Engineer: The surface this nanobody covers is a helix rich in leucine, with neighbouring loops and a strand, on a polyketide cyclase from Nocardioides.

The target sequence is MVTFTVSVDFAQAPDAVFAYLGDPARRAAWQASLRTVELLTDGPTGVGTAWHDVTWPGVRPRMEITVFEPGVRWAERGTWHGLVVDLTLDFVANGAGTTVRATASTYAPGWRRPLGWGLGLLGPVAARDDLRRAARLLG

The starting nanobody is QLQLVESGGGLVQAGGSMRLSCAASGSIFSIYEGWHRQAPGKQRELVAAIIIGGTYYDDSVKGRFTISRDNTKNTVYLQMNSLKVEDTAVYYCARFTVRNDDLYFYWGQGTQVTVSS

A model of the two together, with the target as the first chain:
Amino acid sequence: MVTFTVSVDFAQAPDAVFAYLGDPARRAAWQASLRTVELLTDGPTGVGTAWHDVTWPGVRPRMEITVFEPGVRWAERGTWHGLVVDLTLDFVANGAGTTVRATASTYAPGWRRPLGWGLGLLGPVAARDDLRRAARLLG
Amino acid sequence: QLQLVESGGGLVQAGGSMRLSCAASGSIFSIYEGWHRQAPGKQRELVAAIIIGGTYYDDSVKGRFTISRDNTKNTVYLQMNSLKVEDTAVYYCARFTVRNDDLYFYWGQGTQVTVSS
């Protein structure tokens, strides 16, 4: 299991930041690796909302919301051929703004171990760059 | 199609060195280029891999084995130093590719490495 944590500051209050980051339809705007998303579920966004992240390299992990606490905490699980990534976003008020703390945990057994290691190596940089892009777009 | 051919295996004394080669006949984008091994009575296990972002080594071989790639020869190498009897196995090279989100696994036929005490 590989785990990393990154933090990025946003100028907006937690509810506003949550509304932006917690919208699967907006993910491709701020996540550099995504070409688009394909929703798999209907209805209001919440626990159990699922989609495919369609990436430029051609992989399409299945994503599902596992925690949905507006303005407080978002969590999602991504799965791809037995590789599992759990991502938690914590939204902590910081003056008039928000510190977003992203924690990712990767389960990558067997032949997947090098891929999990690579996610741990590159993941923090990619996650921080993506969140900083979201902060620029929102602001 | 992609074909993988291993070479360089054989008999070596403990403490010795050996280099394995894996030549590929064809060019396919791969998310994974690596070496695995299978000792008698054991499951095939990962040894080392080249992936996007770097090289990965199983803990049992770190500091002793080095994986590398020669792009001009389309060949992946495994340099094995300080060999132990426990390294005795059939060594397989592998490449994994993705097309339409499906995984395709390409394996060589294997080369025997025997380390004598």
């Amino acid at each position: 299991m590989v785990t990393f944590t990154v933090s990025v500051d946003f100028a907006q209050a937690p509810d506003a930041v949550f509304a932006y980051l917690g919208d699967p339809a907006r993910r491709a705007a701020w996540q550099a690796s995504l070409r688009t998303v394909e929703l798999l579920t209907d209805g209001p966004t919440g626990v159990g909302t699922a989609w495919h992240d369609v990436t430029w390299p051609g992989v399409r992990p299945r994503m599902e919301i596992t925690v949905f606490e507006p303005g407080v905490r978002w969590a999602e699980r991504g799965t791809w051929h037995g590789l599992v990534v759990d991502l938690t976003l914590d939204f902590v008020a910081n003056g008039a703004g928000t510190t977003v703390r992203a924690t990712a945990s990767t389960y990558a057994p067997g032949w997947r171990r090098p891929l999990g290691w690579g996610l741990g190596l590159l993941g923090p940089v990619a996650a921080r760059d993506d969140l900083r892009r979201a902060a620029r777009l929102l602001g | 199609q992609l074909q993988l051919v291993e070479s360089g295996g054989g008999l070596v004394q403990a403490g010795g060195s050996m280099r394995l080669s894996c030549a590929a006949s064809g060019s396919i984008f791969s998310i994974y280029e690596g070496w695995h091994r299978q000792a008698p009575g054991k499951q095939r296990e990962l040894v080392a891999a080249i992936i996007i972002g770097g090289t990965y080594y199983d803990d049992s071989v770190k500091g002793r084995f080095t994986i590398s790639r020669d792009n001009t020869k389309n060949t992946v190498y495994l340099q094995m130093n300080s060999l132990k009897v426990e390294d005795t196995a059939v060594y397989y090279c592998a490449r994994f590719t993705v097309r339409n989100d499906d995984l395709y696994f390409y394996w060589g036929q294997g080369t025997q490495v025997t380390v004598s005490s």

How do they meet?

Analyst: Every structure and binding effect here is a computed prediction rather than a measurement. Numbering runs sequentially along each chain, with no antibody scheme. The binder's CDR2 lies against target helix residues R113, P114 and W117. CDR1 touches target W80 and P114, while CDR3 reaches W80 on the target's strand and V59, R60, H81 and W111 in its loops.

Engineer: What does F105P do in the binder's CDR3?

Analyst: The modelled interface deteriorates, so the starting design stays. Phenylalanine rests against target W111, whereas proline finds no lasting contact here. Binder Y56 also loses its packing with target R113.

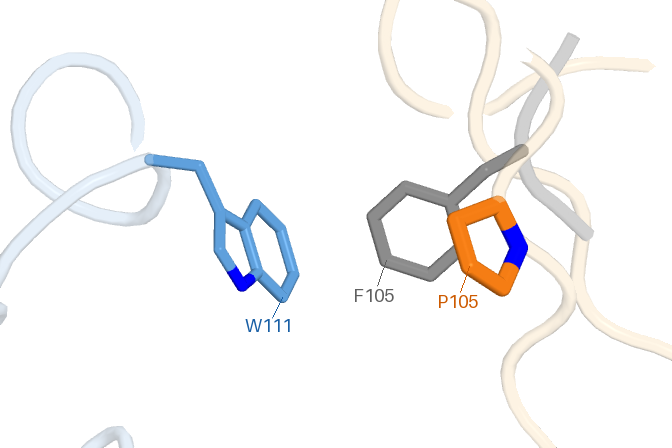
F105P beside target W111, with the old side chain gray, the new one orange and target residues blue. These views use one predicted model apiece and draw its polar contacts as dashes; only those that persist from model to model count as bonds in the text.

Engineer: And the CDR3 combination F96L/T97S/F105P?

Analyst: This step improves the modelled interface and becomes the best design so far. L96 keeps the contact with target W111 and adds R112, P105 now meets W111, and position 97 has no stable contact before or after. Binder I31 and Y32 gain target L115, and Y32 also gains W111.

In exchange, binder Y56 loses target R113, binder D58 loses its salt bridge to that arginine, and binder L103 leaves W111. Removing two bulky rings may let CDR1 settle closer, but no single mutation can take the credit.

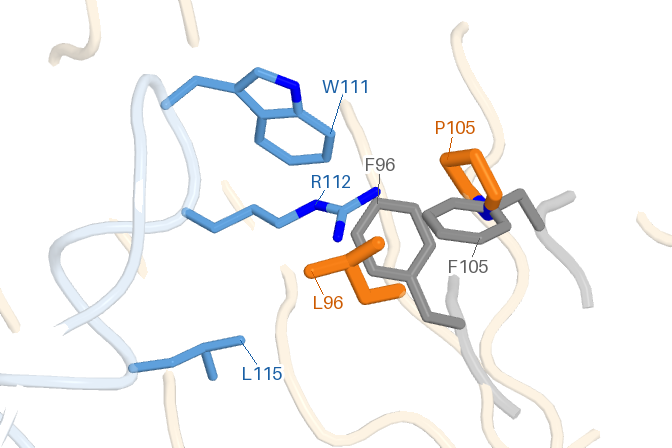
F96L/F105P with target W111, R112 and L115.

Engineer: Building on that, what about D102I in CDR3?

Analyst: The modelled interface deteriorates sharply, and the mutation is dropped. Aspartate only grazes target H81, yet the isoleucine variant has no reliable predicted placement. The contacts don't explain so large an effect.

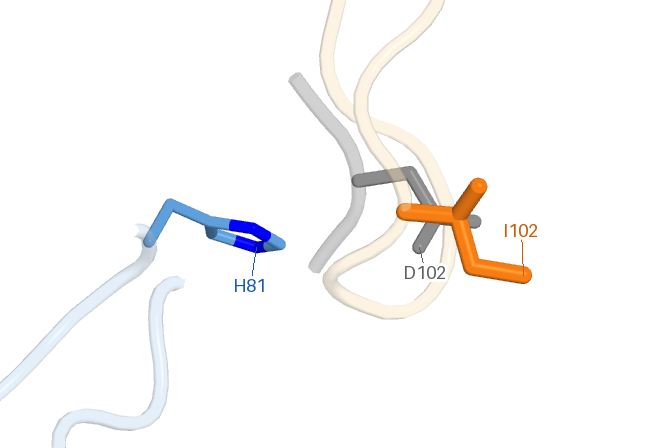
D102I near target H81.

Engineer: How does Y56G in CDR2 fare?

Analyst: It brings a large deterioration in the modelled interface and is discarded. Tyrosine lies against target P114 and W117, and with glycine the binding arrangement becomes uncertain. Aromatic rings pack well against proline and tryptophan, so losing that surface is a likely cause.

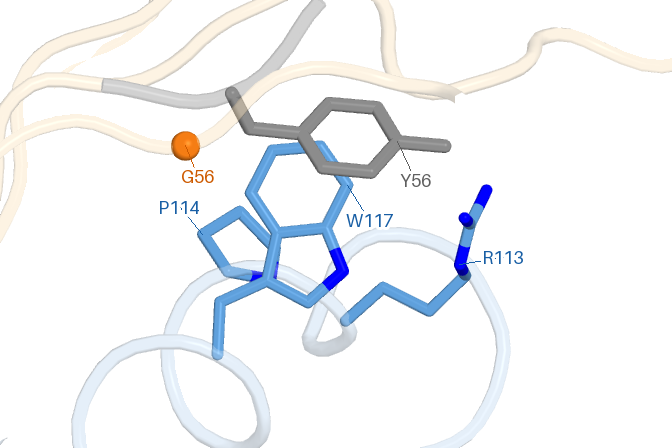
Y56G with target R113, P114 and W117.

Engineer: What about Y32G in CDR1?

Analyst: The modelled interface deteriorates severely, so tyrosine stays. Its side chain spans target W111, P114 and L115, where loop meets helix. Glycine probably leaves a hollow there, and no dependable complex is predicted.

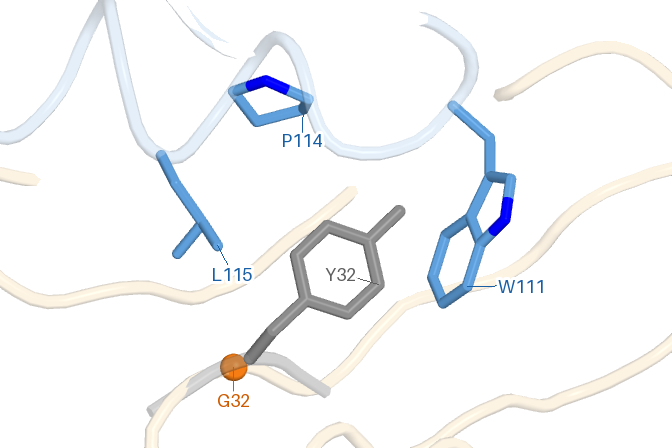
Y32G laid onto the earlier design's pose, with target W111, P114 and L115.

Engineer: What happens with P105A in CDR3?

Analyst: The modelled interface improves, and A105 joins the best design so far. Alanine touches target W111 as proline does, while binder A49 loses target P114. Those contacts don't account for the gain, though relief from proline's backbone constraint might.

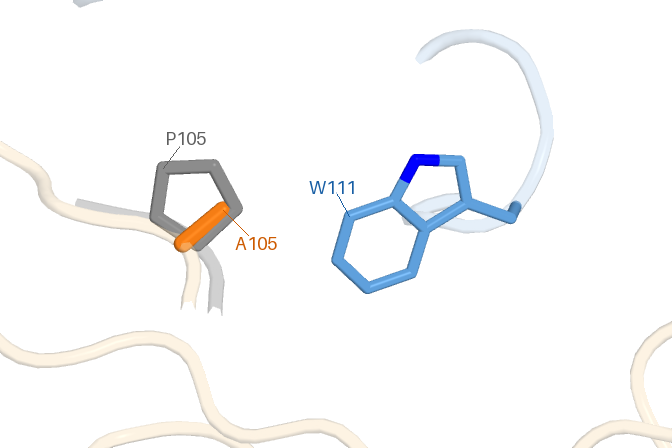
P105A beside target W111.

Engineer: And Y56G on this new background?

Analyst: Again the modelled interface deteriorates sharply, and Y56 is retained. Here tyrosine hydrogen-bonds to target R113 and rests on P114, and without it the binder cannot be placed with confidence. Both backgrounds suggest that this side chain helps anchor CDR2 to the helix.

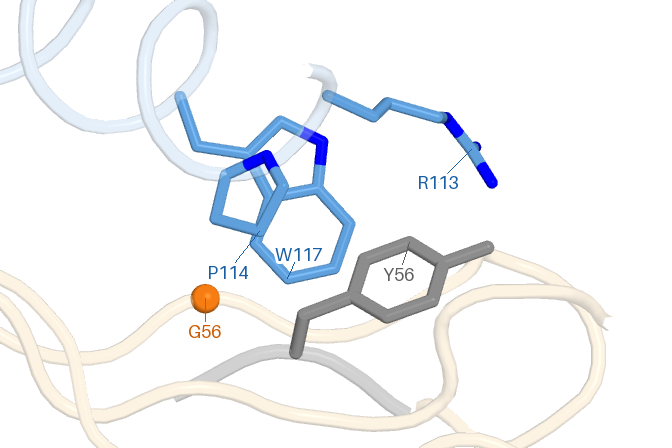
Y56G alongside target R113, P114 and W117.

Engineer: What does Y32W do in CDR1?

Analyst: The modelled interface deteriorates greatly, so the mutation is left behind. Tryptophan keeps the contacts with target W111, P114 and L115 and even adds a hydrogen bond to the W111 backbone. The contacts alone don't explain the loss, but the larger ring may fit this site poorly.

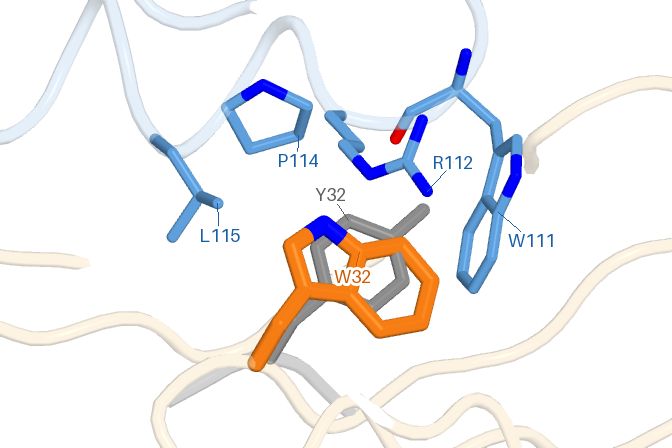
Y32W with target W111, R112, P114 and L115.

Engineer: How about I51V in CDR2?

Analyst: The modelled interface improves, making this the best design so far. Valine is one carbon smaller but still meets target P114, L115 and W117. Binder A49 regains target P114, and binder I52 gains target L122, suggesting that the trim lets CDR2 sit more snugly along the helix.

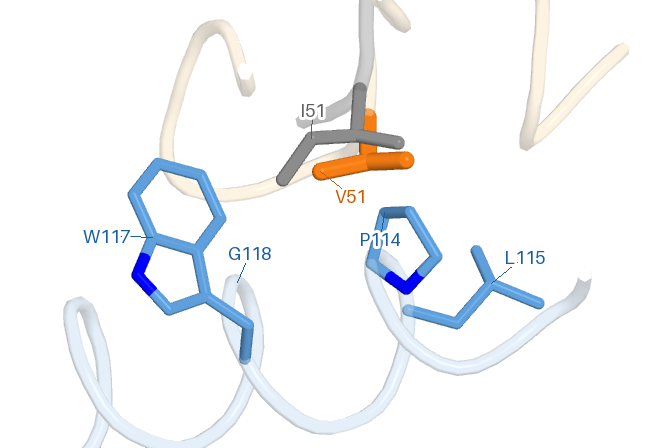
I51V with target P114, L115, W117 and G118.

Engineer: And D101S in CDR3?

Analyst: The modelled interface is essentially unchanged, so D101 stays. Aspartate lies against target R60 and hydrogen-bonds to its backbone and to W80, while its own backbone bonds to target H81. Serine preserves these interactions, adding packing with target V59 and bonds from its backbone to G58 and W80. A small polar group seems sufficient, with or without charge.

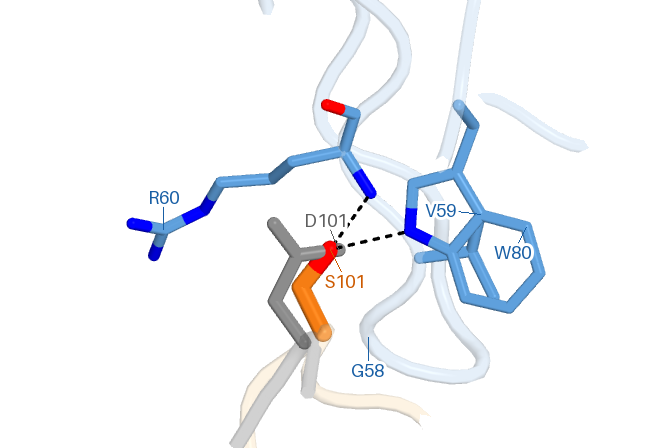
D101S with target G58, V59, R60 and W80.

Engineer: What about Y32V/G53H/D101Q, one mutation in each CDR?

Analyst: The modelled interface deteriorates heavily, and none is kept. The binder adopts a different pose. Its position 32 trades target W111, P114 and L115 for L122. Binder G53 only brushes target G118, L121 and L122, whereas H53 meets target A32, D129 and R133, hydrogen-bonding to D129. Binder Q101 loses the aspartate's hydrogen bonds and merely skims target P57, G58, V59 and W80. The blame cannot be assigned to one mutation.

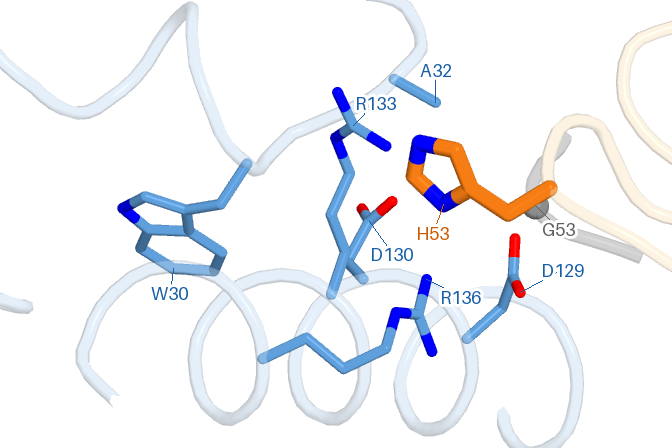
G53H, with the old binder laid onto the new pose, near target W30, A32, D129, D130, R133 and R136.

Engineer: What comes of V51I/V98W/D101E, across CDR2 and CDR3?

Analyst: The modelled interface deteriorates steeply, and the set is rejected. Beforehand, binder V51 sits on the target helix, V98 touches target W80, and D101 supplies its hydrogen bonds. Afterwards, no trustworthy arrangement emerges. All three side chains grow, so crowding is plausible, but their effects can't be separated.

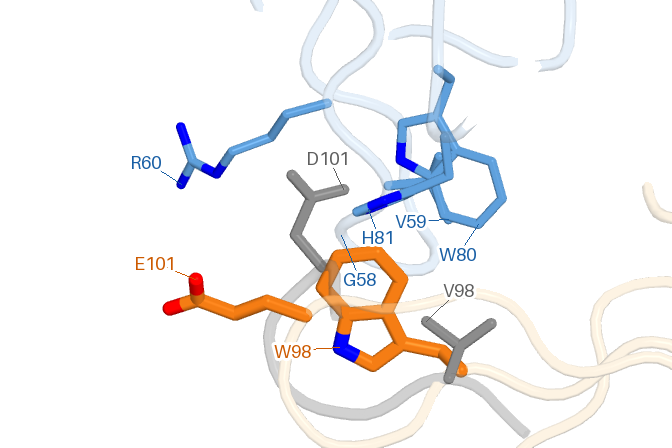
V98W/D101E with target G58, V59, R60, W80 and H81.

Engineer: How does T55W in CDR2 fare?

Analyst: The modelled interface holds about level, and threonine stays. Both residues only graze target W117, so the large ring apparently finds little to grip.

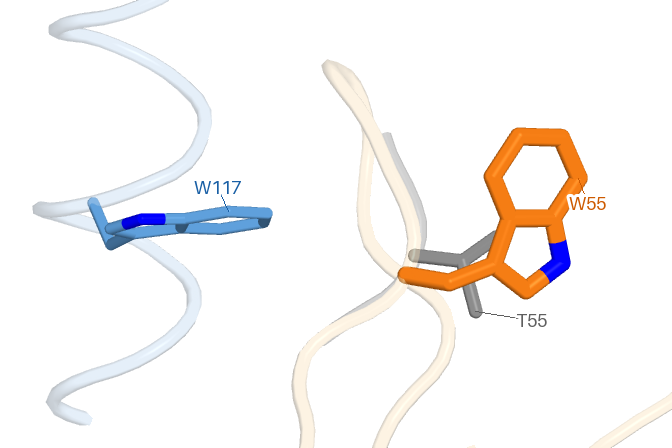
T55W near target W117.

Engineer: And T55L?

Analyst: That step also leaves the modelled interface much the same and is not carried forward. Leucine makes the same glancing contact with target W117, consistent with a position at the rim.

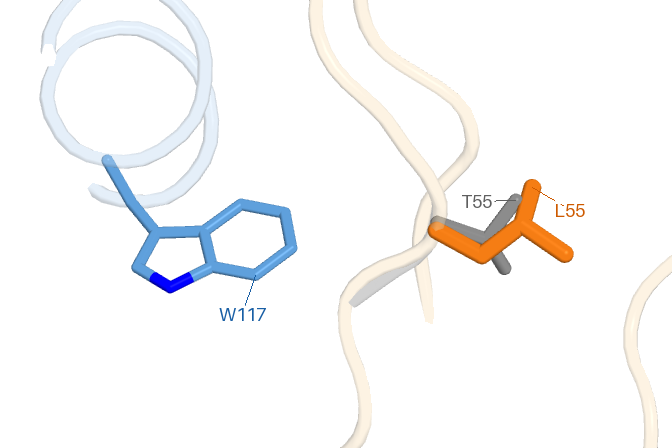
T55L near target W117.

Engineer: What does I52F do in CDR2?

Analyst: The modelled interface deteriorates sharply, so I52 remains. Isoleucine touches target L122, while phenylalanine also reaches L115, G118 and L119. Binder L96 gains target L115, but binder V51 loses target W117. Despite its wider reach, the ring may disturb how CDR2 sits on the helix.

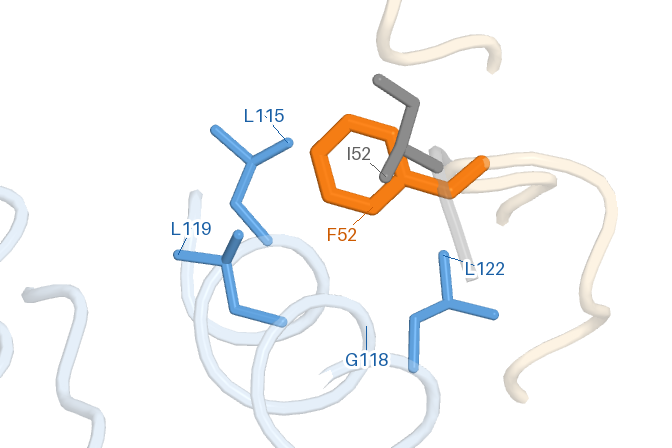
I52F with target L115, G118, L119 and L122.

Engineer: Which design is best overall?

Analyst: The one carrying I51V/F96L/T97S/F105A. Its modelled interface improves greatly over the start and is predicted with confidence.

Its sequence is QLQLVESGGGLVQAGGSMRLSCAASGSIFSIYEGWHRQAPGKQRELVAAIVIGGTYYDDSVKGRFTISRDNTKNTVYLQMNSLKVEDTAVYYCARLSVRNDDLYAYWGQGTQVTVSS

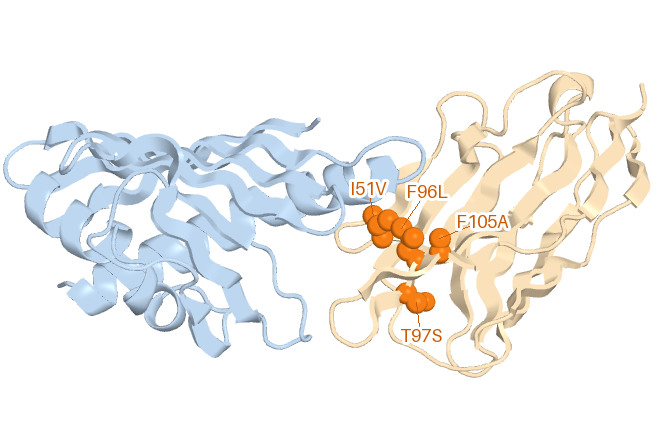
The whole final complex, with the target pale blue, the binder pale orange and side chains that differ from the start as orange spheres.

Engineer: So what does this target want from a binder?

Analyst: The predictions favor closely fitted hydrophobic packing around target W111, P114, L115 and W117. On the binder, that means tyrosines at 32 and 56, valine at 51 and isoleucine at 52. They favor L96, S97 and A105 as a set, with L96 and A105 joining framework H36 and W107 around target W111. Binder I31, V98 and L103 cover target W80, and a small hydrogen-bonding residue at 101, aspartate or serine, suits target R60, W80 and H81.

They disfavor glycine at binder 32 or 56, tryptophan at 32, phenylalanine at 52 and isoleucine at 102, while the larger side chains tried at 55 offer no clear gain. Added contacts alone do not ensure stronger predicted binding, and the fit of each side chain appears to matter more.